# Redesigning a minibinder for an ABM domain-containing protein

The target was an ABM domain-containing protein.

Target sequence: MDVSVYTLGIWLVKPGHEDDFVKAWKDMADRTHKDYPGGRGLLMRDRDVPNRFISTGPWASLEQVEQWRASAAFTEGLASVRDIIEHFEPHTLDEAATIG

Starting binder sequence: MSEEESPRMFRTFFRELEKVPKSDERLRRVFRLMLKLAELLEGGASSSAIEDTIMELEFEVEKAKEDEDPEVIEELGRYVEEFLEFIEEYRRR

The predicted pose of the binder on its target:
């Protein structure tokens, strides 16, 4: 798969709910992967702000991102974590440079 | 572009409204996002920039309602619901 577009999410989780968030995010990602078996999604935890997480995932096209953002996999997934997060900041990004 | 309602009309309105202090920090974030979204629509921003901003706006609106503060609910009803309806209609065009 040629990758040209990335999604990135910044999540601020209610303190004490981090493990629940990780499980819910993984479930949403698994559902997404069934419909868009593309590249590797990643959820990273901020070392200095323990309740802040960054998710990222590669996509073959902006059209796939748009379809996914409108899909039940994403909308129901986001709804499933709404009560345990304080903030969700989504981004859609182009690759500007790479190495290796 | 409609002469009745347009992204420019909302941008102008929200820019003036942003100058009015809000007592609730999350409500201030909601109005800032409404202004940003109006600016993106007026400027012909990409679909992804618009979609990402709508998602953040809708999230902040739902979080703002969680405390069930009547003043916040009134402000959301006065300004935000009309704008969200406009966005839905505008995007269908």
């Amino acid at each position: 798969m040629d990758v040209s577009v990335y999604t990135l999410g910044i999540w601020l989780v209610k303190p004490g709910h981090e493990d629940d968030f990780v499980k819910a995010w993984k479930d949403m990602a698994d559902r997404t992967h069934k419909d868009y078996p593309g590249g590797r999604g990643l959820l990273m935890r901020d070392r200095d702000v323990p309740n802040r997480f960054i998710s990222t995932g590669p996509w073959a096209s902006l059209e796939q991102v748009e379809q996914w953002r409108a899909s039940a996999a994403f909308t129901e997934g986001l709804a499933s974590v709404r009560d345990i997060i304080e903030h969700f900041e989504p981004h859609t990004l182009d690759e500007a440079a790479t190495i290796g | 572009m409609s002469e009745e309602e347009s992204p420019r009309m909302f941008r102008t309105f929200f820019r003036e409204l942003e100058k009015v202090p809000k007592s609730d920090e999350r409500l201030r974030r909601v109005f800032r996002l409404m202004l940003k979204l109006a600016e993106l629509l007026e400027g012909g921003a990409s679909s992804s920039a618009i979609e990402d901003t709508i998602m953040e706006l809708e999230f902040e609106v739902e979080k703002a309602k969680e405390d069930e503060d009547p003043e916040v609910i009134e402000e959301l009803g006065r300004y935000v619901e009309e704008f969200l309806e406009f966005i839905e209609e505008y995007r269908r065009r």

Every structure and every effect on binding described here was computed, not measured.

## Round 1: E5V/E51K

We began with two binder glutamates, E5 in a loop and E51 on helix 3, neither in steady contact with the target. The variant ranked higher than the starting design and became the incumbent, our best design so far, from which the next variant was made.

V5 made no lasting contact either, but K51 formed a salt bridge with target E66. Meanwhile the binder's own E66 lost its bridge to target R82. Putting a positive charge opposite an acid plausibly explained the gain, although the two replacements were never separated.

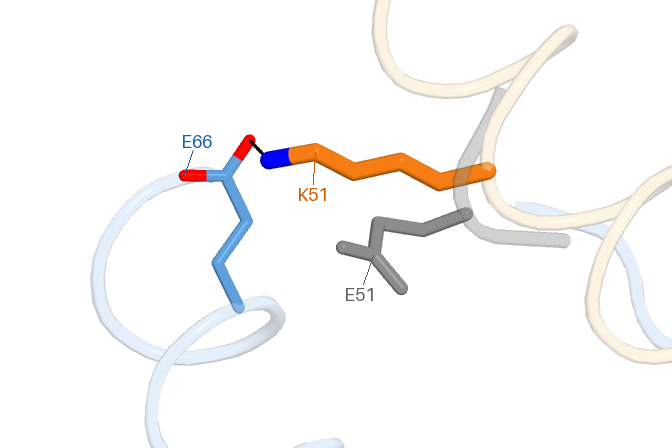
E51K beside target E66, with the old side chain in gray, the new one in orange and the target in blue. These views use one predicted model apiece and draw its polar contacts as dashes; the text counts only contacts that most of the models share.

## Round 2: R26S/D52E/E56K/E60D

On binder helix 2, R26 had a salt bridge and a backbone hydrogen bond with target E86. On helix 3, D52 lay against target P90 and H91 and hydrogen-bonded to T92. Binder E56 and E60 both hydrogen-bonded to target H87, with E56 also resting on E89 and P90.

This combination ranked far lower, and the incumbent stayed. The variant could not be placed reliably on the target. Disturbing so many polar contacts along one target strand was probably too much, but no single replacement could be blamed.

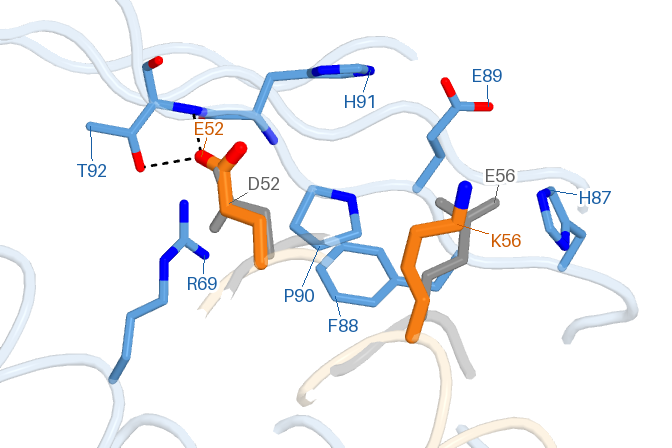
D52E and E56K, shown with target R69 and H87 through T92.

## Round 3: R26Q/M55I/F59R/K63E

Besides R26, the partner of target E86, this round changed three residues on binder helix 3. M55 nestled against target R69, F74 and P90, and F59 against R82, I85, H87 and F88. Binder K63 hydrogen-bonded to the backbone of target R82 and I85.

The set was expected to hurt badly and was dropped. No trustworthy binding arrangement emerged. Arginine may have been ill suited to the largely nonpolar site of F59, and glutamate cannot donate hydrogen bonds as lysine does.

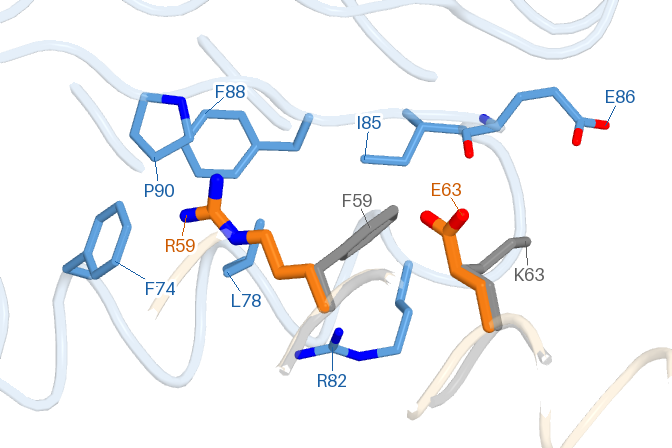
F59R and K63E, overlaid on the earlier design's pose, with target residues including L78, R82, I85 and F88.

## Round 4: L33V/I87V

Binder L33 on helix 2 and I87 on helix 4 had no steady target partners. With both shortened to valine, the design ranked lower and was set aside. Neither valine reached the target, so the contacts offered no explanation. A change in the binder's internal packing was one possibility.

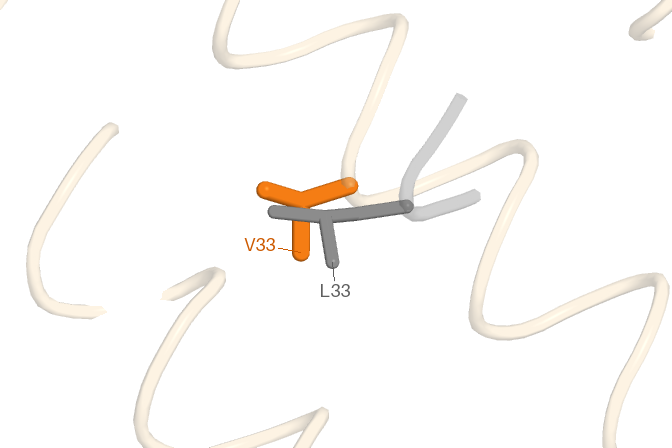
L33V, with no target residue close enough to draw.

## Round 5: R29Y/E66R

R29, on binder helix 2, only grazed target H87, while binder E66, on helix 3, sat near the like-charged target D83. Together, the replacements were expected to hurt, and neither was kept.

Y29 settled against target H87. Binder R66 lay against target R82, bringing positive charges together. The design may simply have traded one repulsion for another.

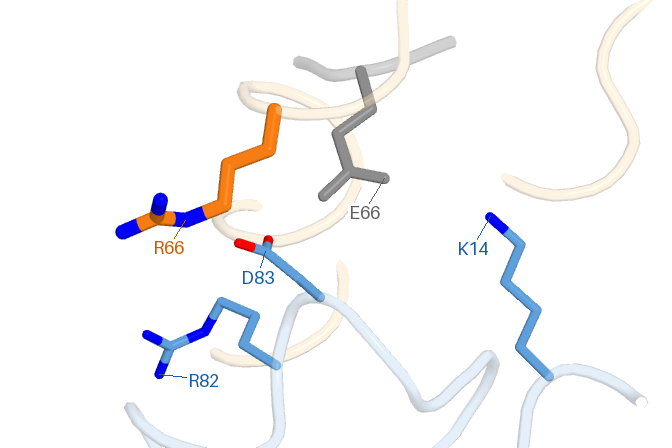
Binder E66R with target K14, R82 and D83.

## Round 6: R29N/F59H

Here R29, with its light touch on target H87, changed alongside F59, whose ring rested among target R82, I85, H87 and F88. The pair ranked far below the incumbent and was discarded.

The prediction found no convincing placement. Histidine is smaller and more polar than phenylalanine, which made it the likelier culprit, though R29N could have contributed.

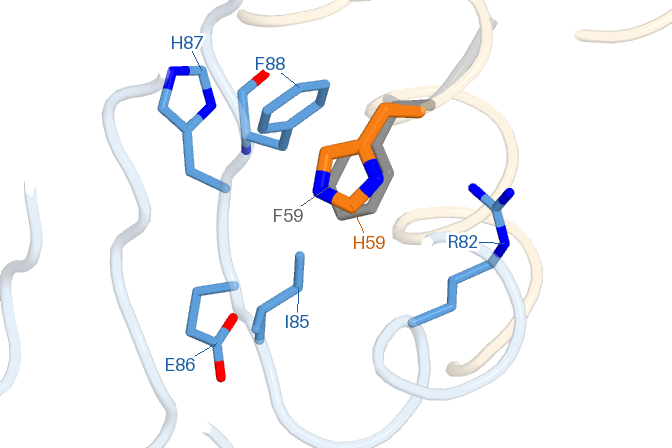
F59H, overlaid on the earlier design's pose, with target R82 and I85 through F88.

## Round 7: E60S

E60, on binder helix 3, hydrogen-bonded to target H87. Serine in its place was expected to help, and this became the new incumbent.

S60 only brushed H87, but its neighbours adjusted. Binder R29 now leaned on target H87, and binder K63 on target E86. Binder R26 lost its backbone hydrogen bond to E86 and came near the positive target K14. Perhaps the small, neutral side chain made room, or removed an unwelcome charge near E86. Either way, the glutamate's hydrogen bond appeared dispensable.

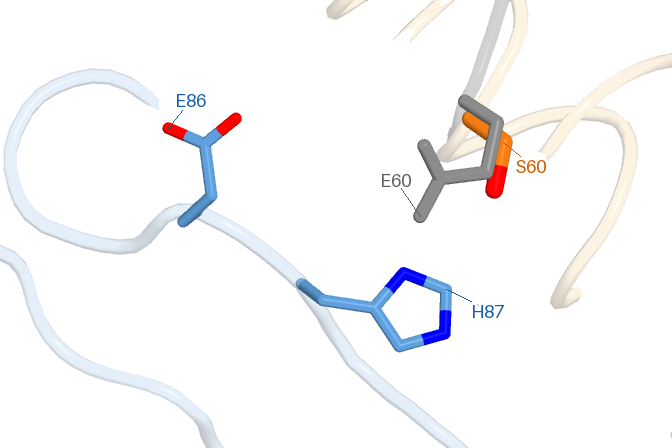
E60S with target E86 and H87.

## Round 8: D52E/E56D/S60A/K63Q

All four positions lay along binder helix 3. D52 hydrogen-bonded to target T92 and E56 to H87, which S60 just touched. Binder K63 held the target backbone at R82 and I85. The variant ranked much lower, leaving the incumbent in place.

Its position on the target was too uncertain to read. Both acids had kept their charge but changed length, so hydrogen-bond geometry may have suffered, as may the backbone grip that lysine had supplied.

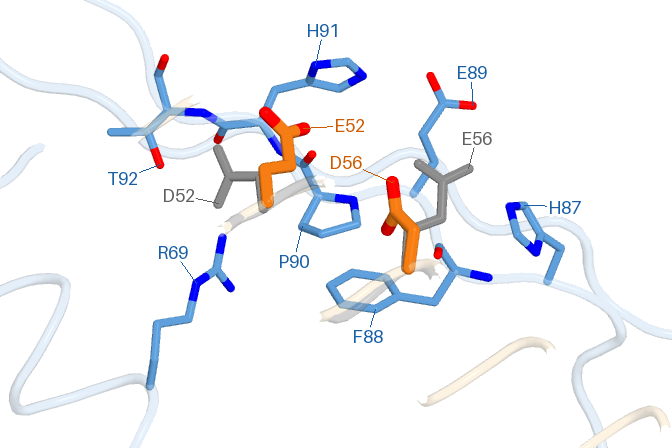
E56D and D52E, overlaid on the earlier design's pose, with target R69 and H87 through T92.

## Round 9: L33K/F59L

Binder L33 now skimmed target H87, and F59 touched target L78, R82, I85, H87 and F88. These replacements were expected to hurt greatly and went no further.

K33 still only skimmed H87. L59 kept H87 and F88 but lost L78, R82 and I85, while binder M55 picked up target F88. Leucine seemed too small to span the site, although the lysine may have added its own cost.

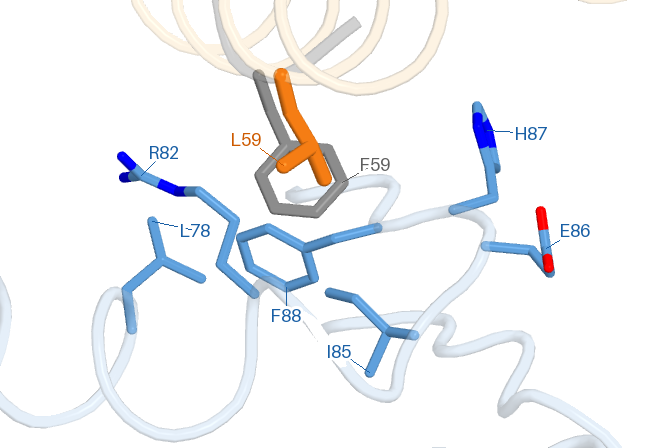
F59L with target L78, R82 and I85 through F88.

## Round 10: R26D/R29K/K51F/M55T

Binder R26 and K51 formed salt bridges with target E86 and E66, respectively. Binder R29 rested on target H87, and M55 on target R69, F74 and P90. The incumbent survived, as this variant ranked far lower.

D26 had no steady partner, and F51 merely lay against target E66 and R69. T55 no longer reached R69. K29 gained a hydrogen bond to target H87, but binder E56 lost its hold there. The vanished salt bridges were a likely part of the cost.

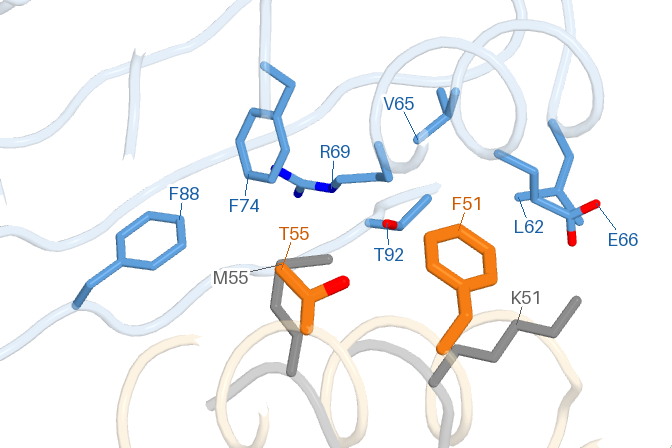
M55T and K51F with target residues including E66, R69, F74 and F88.

## Round 11: F59W

This time F59 changed alone, in its site among target L78, R82, I85, H87 and F88. Tryptophan ranked lower, so phenylalanine stayed.

W59 touched the same residues, and the contacts alone did not explain the drop. The larger ring may have fitted less comfortably, suggesting that shape mattered as well as aromatic character.

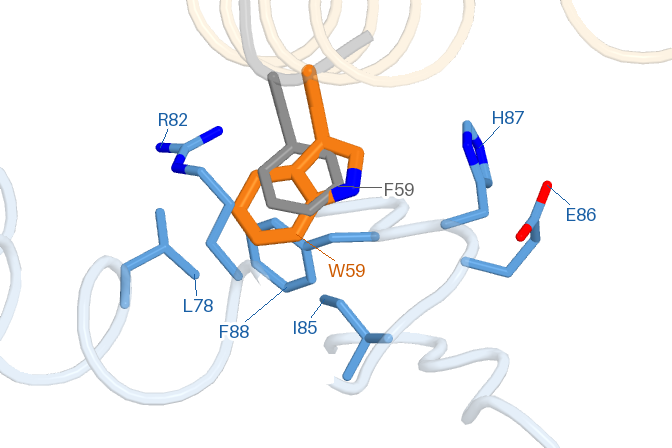
F59W with target L78, R82 and I85 through F88.

## Round 12: L33W

Binder L33 made only glancing contact with target H87. Tryptophan here was expected to hurt severely and was rejected.

No dependable complex was predicted. The bulky ring may have crowded the target strand or the binder's own helices. A residue that contributed little contact could evidently still be costly to enlarge.

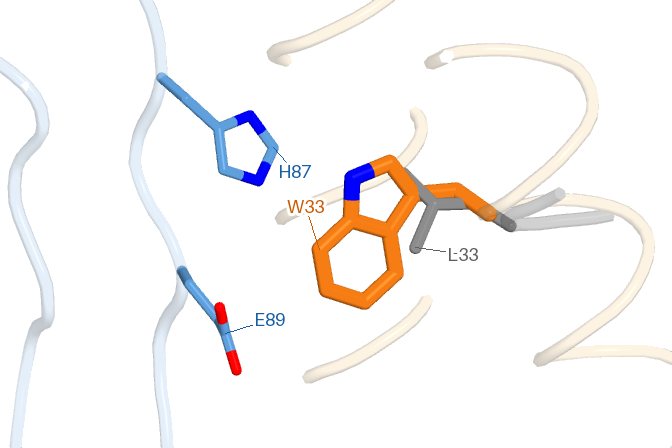
L33W, overlaid on the earlier design's pose, with target H87 and E89.

## Round 13: R26H

Binder R26 formed a salt bridge with target E86, while sitting near the like-charged target K14. With histidine, the design ranked below the incumbent, and arginine remained.

H26, shorter and mostly uncharged, scarcely reached E86. The salt bridge was apparently worth more than relief from the nearby positive charge.

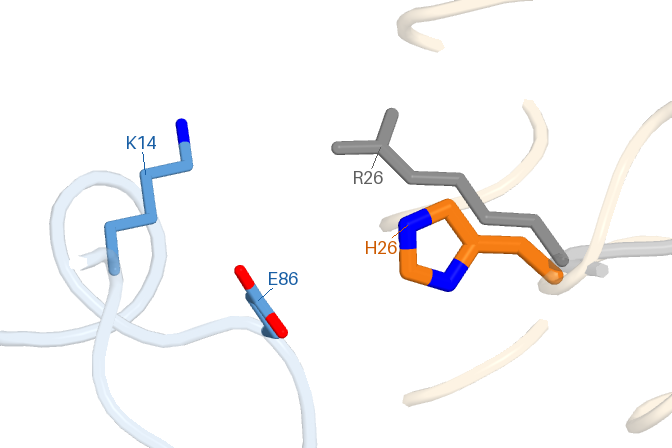
R26H with target K14 and E86.

## Round 14: K63N

Binder K63 also lay near target K14, while hydrogen-bonding to the backbone of target R82 and I85 and resting on E86. Asparagine was expected to hurt and was not adopted.

N63 bonded to the backbone of target E86 instead, and binder E66 gained a salt bridge with target K14. These apparently did not make up for lysine's longer reach to the R82 and I85 backbone.

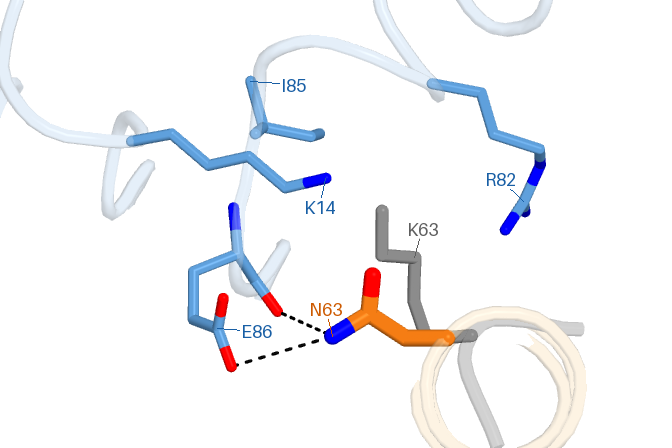
K63N with target K14, R82, I85 and E86.

## Round 15: D52Y/M55E/F59W/K63T

These positions ran down the contact face of binder helix 3. D52 bonded to target T92, M55 lay on F74 and P90, F59 reached from L78 to F88, and K63 held the R82 and I85 backbone. Far lower was where this variant ranked, and the incumbent stood.

It had no reliable placement. F59W had already been unfavorable alone, and a charge against target F74 and P90, together with disrupted hydrogen bonds, plausibly deepened the loss.

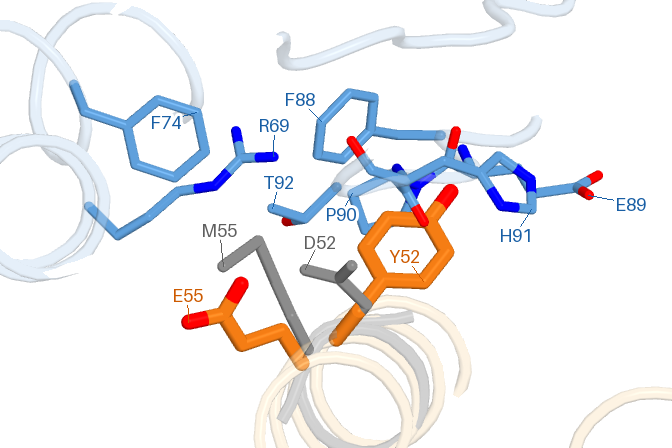
D52Y and M55E, overlaid on the earlier design's pose, with target residues including R69, F74, P90 and T92.

## Round 16: L33K/D52Q/M55Q/F59S

Binder L33 grazed target H87 and D52 bonded to target T92, while binder M55 and F59 covered target F74, L78, I85, F88 and P90. We abandoned the combination, which was expected to hurt heavily.

The binder's position was again unresolved. Making both M55 and F59 polar probably removed much of the nonpolar contact, though their share could not be separated from the rest.

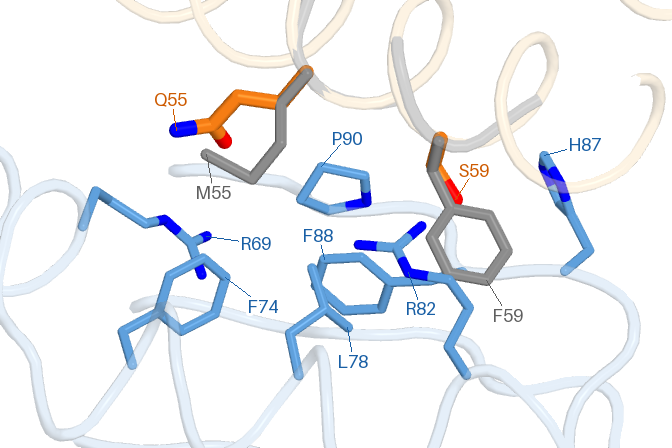
F59S and M55Q, overlaid on the earlier design's pose, with target residues including F74, L78, F88 and P90.

## Round 17: F31Y/L33V/T53A/E62D

F31 on binder helix 2 and T53 on helix 3 had no steady target contact. Binder L33 brushed target H87, and E62, on helix 3, lay against target R82. The variant ranked higher and took over as incumbent with all four replacements.

Y31, V33 and A53 made no lasting target contact, and D62 only grazed R82. Elsewhere, binder K36 gained a salt bridge with target E89 and binder R26 settled against target E86, while binder E56 left target P90. The benefit may therefore have been indirect. L33V had also appeared in the lower-ranked pair of round 4, so its own effect remained unknown.

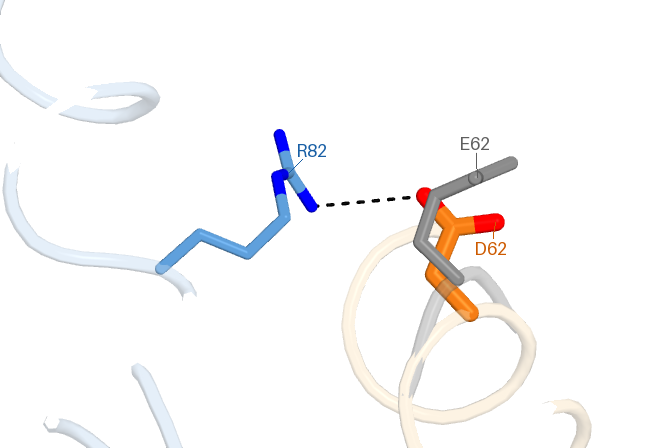
E62D with target R82.

## Round 18: R29Q/D62S

Binder R29 rested on target H87, and binder D62 lightly touched target R82. Replacing both was expected to hurt, so the incumbent was retained.

Yet Q29 added a hydrogen bond to H87, S62 hydrogen-bonded to R82, and binder E56 regained target P90. Binder R26 no longer lay against target E86. That loss, or the removal of charges, may have outweighed the new bonds, but the contacts gave no clear answer.

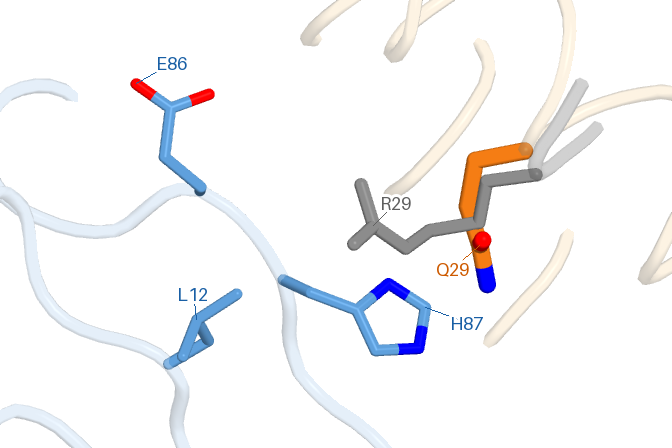
R29Q with target L12, E86 and H87.

## Round 19: S46A

S46 sat in a binder loop without a steady target partner. The alanine variant ranked about level with the incumbent, which we kept. A46 made no lasting contact either, consistent with a small change away from the interface.

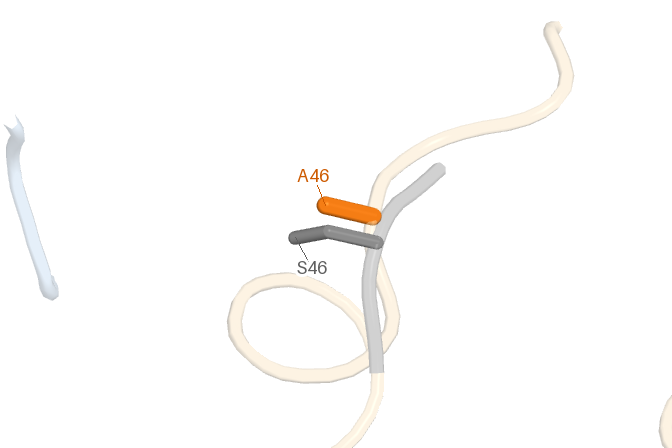
S46A, with no target residue close enough to draw.

## The final design and what the predictions favor

The best design came from round 17 and carried E5V/F31Y/L33V/E51K/T53A/E60S/E62D. It ranked far higher than the starting design, with a confidently predicted interface.

Final binder sequence: MSEEVSPRMFRTFFRELEKVPKSDERLRRVYRVMLKLAELLEGGASSSAIKDAIMELEFSVDKAKEDEDPEVIEELGRYVEEFLEFIEEYRRR

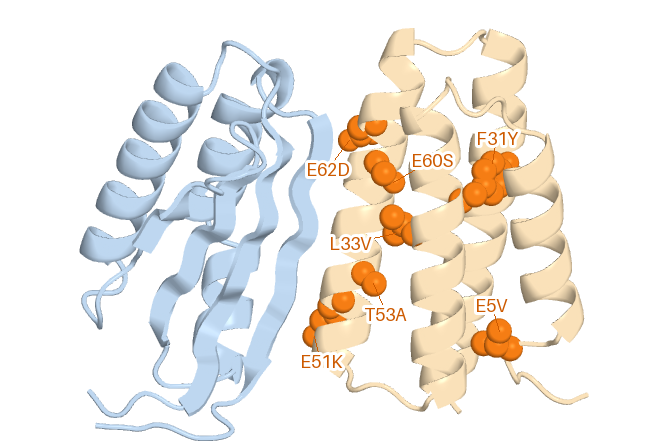
The whole final complex, with the target in pale blue, the binder in pale orange and side chains that differ from the start as orange spheres.

The predictions favored a helix laid along target residues 85 to 92, with a nonpolar centre. Phenylalanine at binder position 59 spanned target L78, R82, I85, H87 and F88, and methionine at 55 covered target R69, F74 and P90. Every variant that changed either ranked lower, though only F59W was tested alone.

Around that centre, they favored long, positive binder side chains: R26 for target E86, K51 for target E66, K36 for target E89, and K63 for the backbone of target R82 and I85. Single replacements supported R26 and K63 most directly. Binder D52 bridged to target R69 and hydrogen-bonded to T92, while binder E56 bonded to target H87, although these acids were only ever changed in groups. At binder position 60, a small, neutral serine was preferred to glutamate.

The predictions argued against tryptophan at binder positions 33 and 59 and against giving up the reach and charge of R26 or K63. Less directly, they discouraged polar residues at 55 and 59, a positive charge beside target R82, and changing several of the main contact residues at once.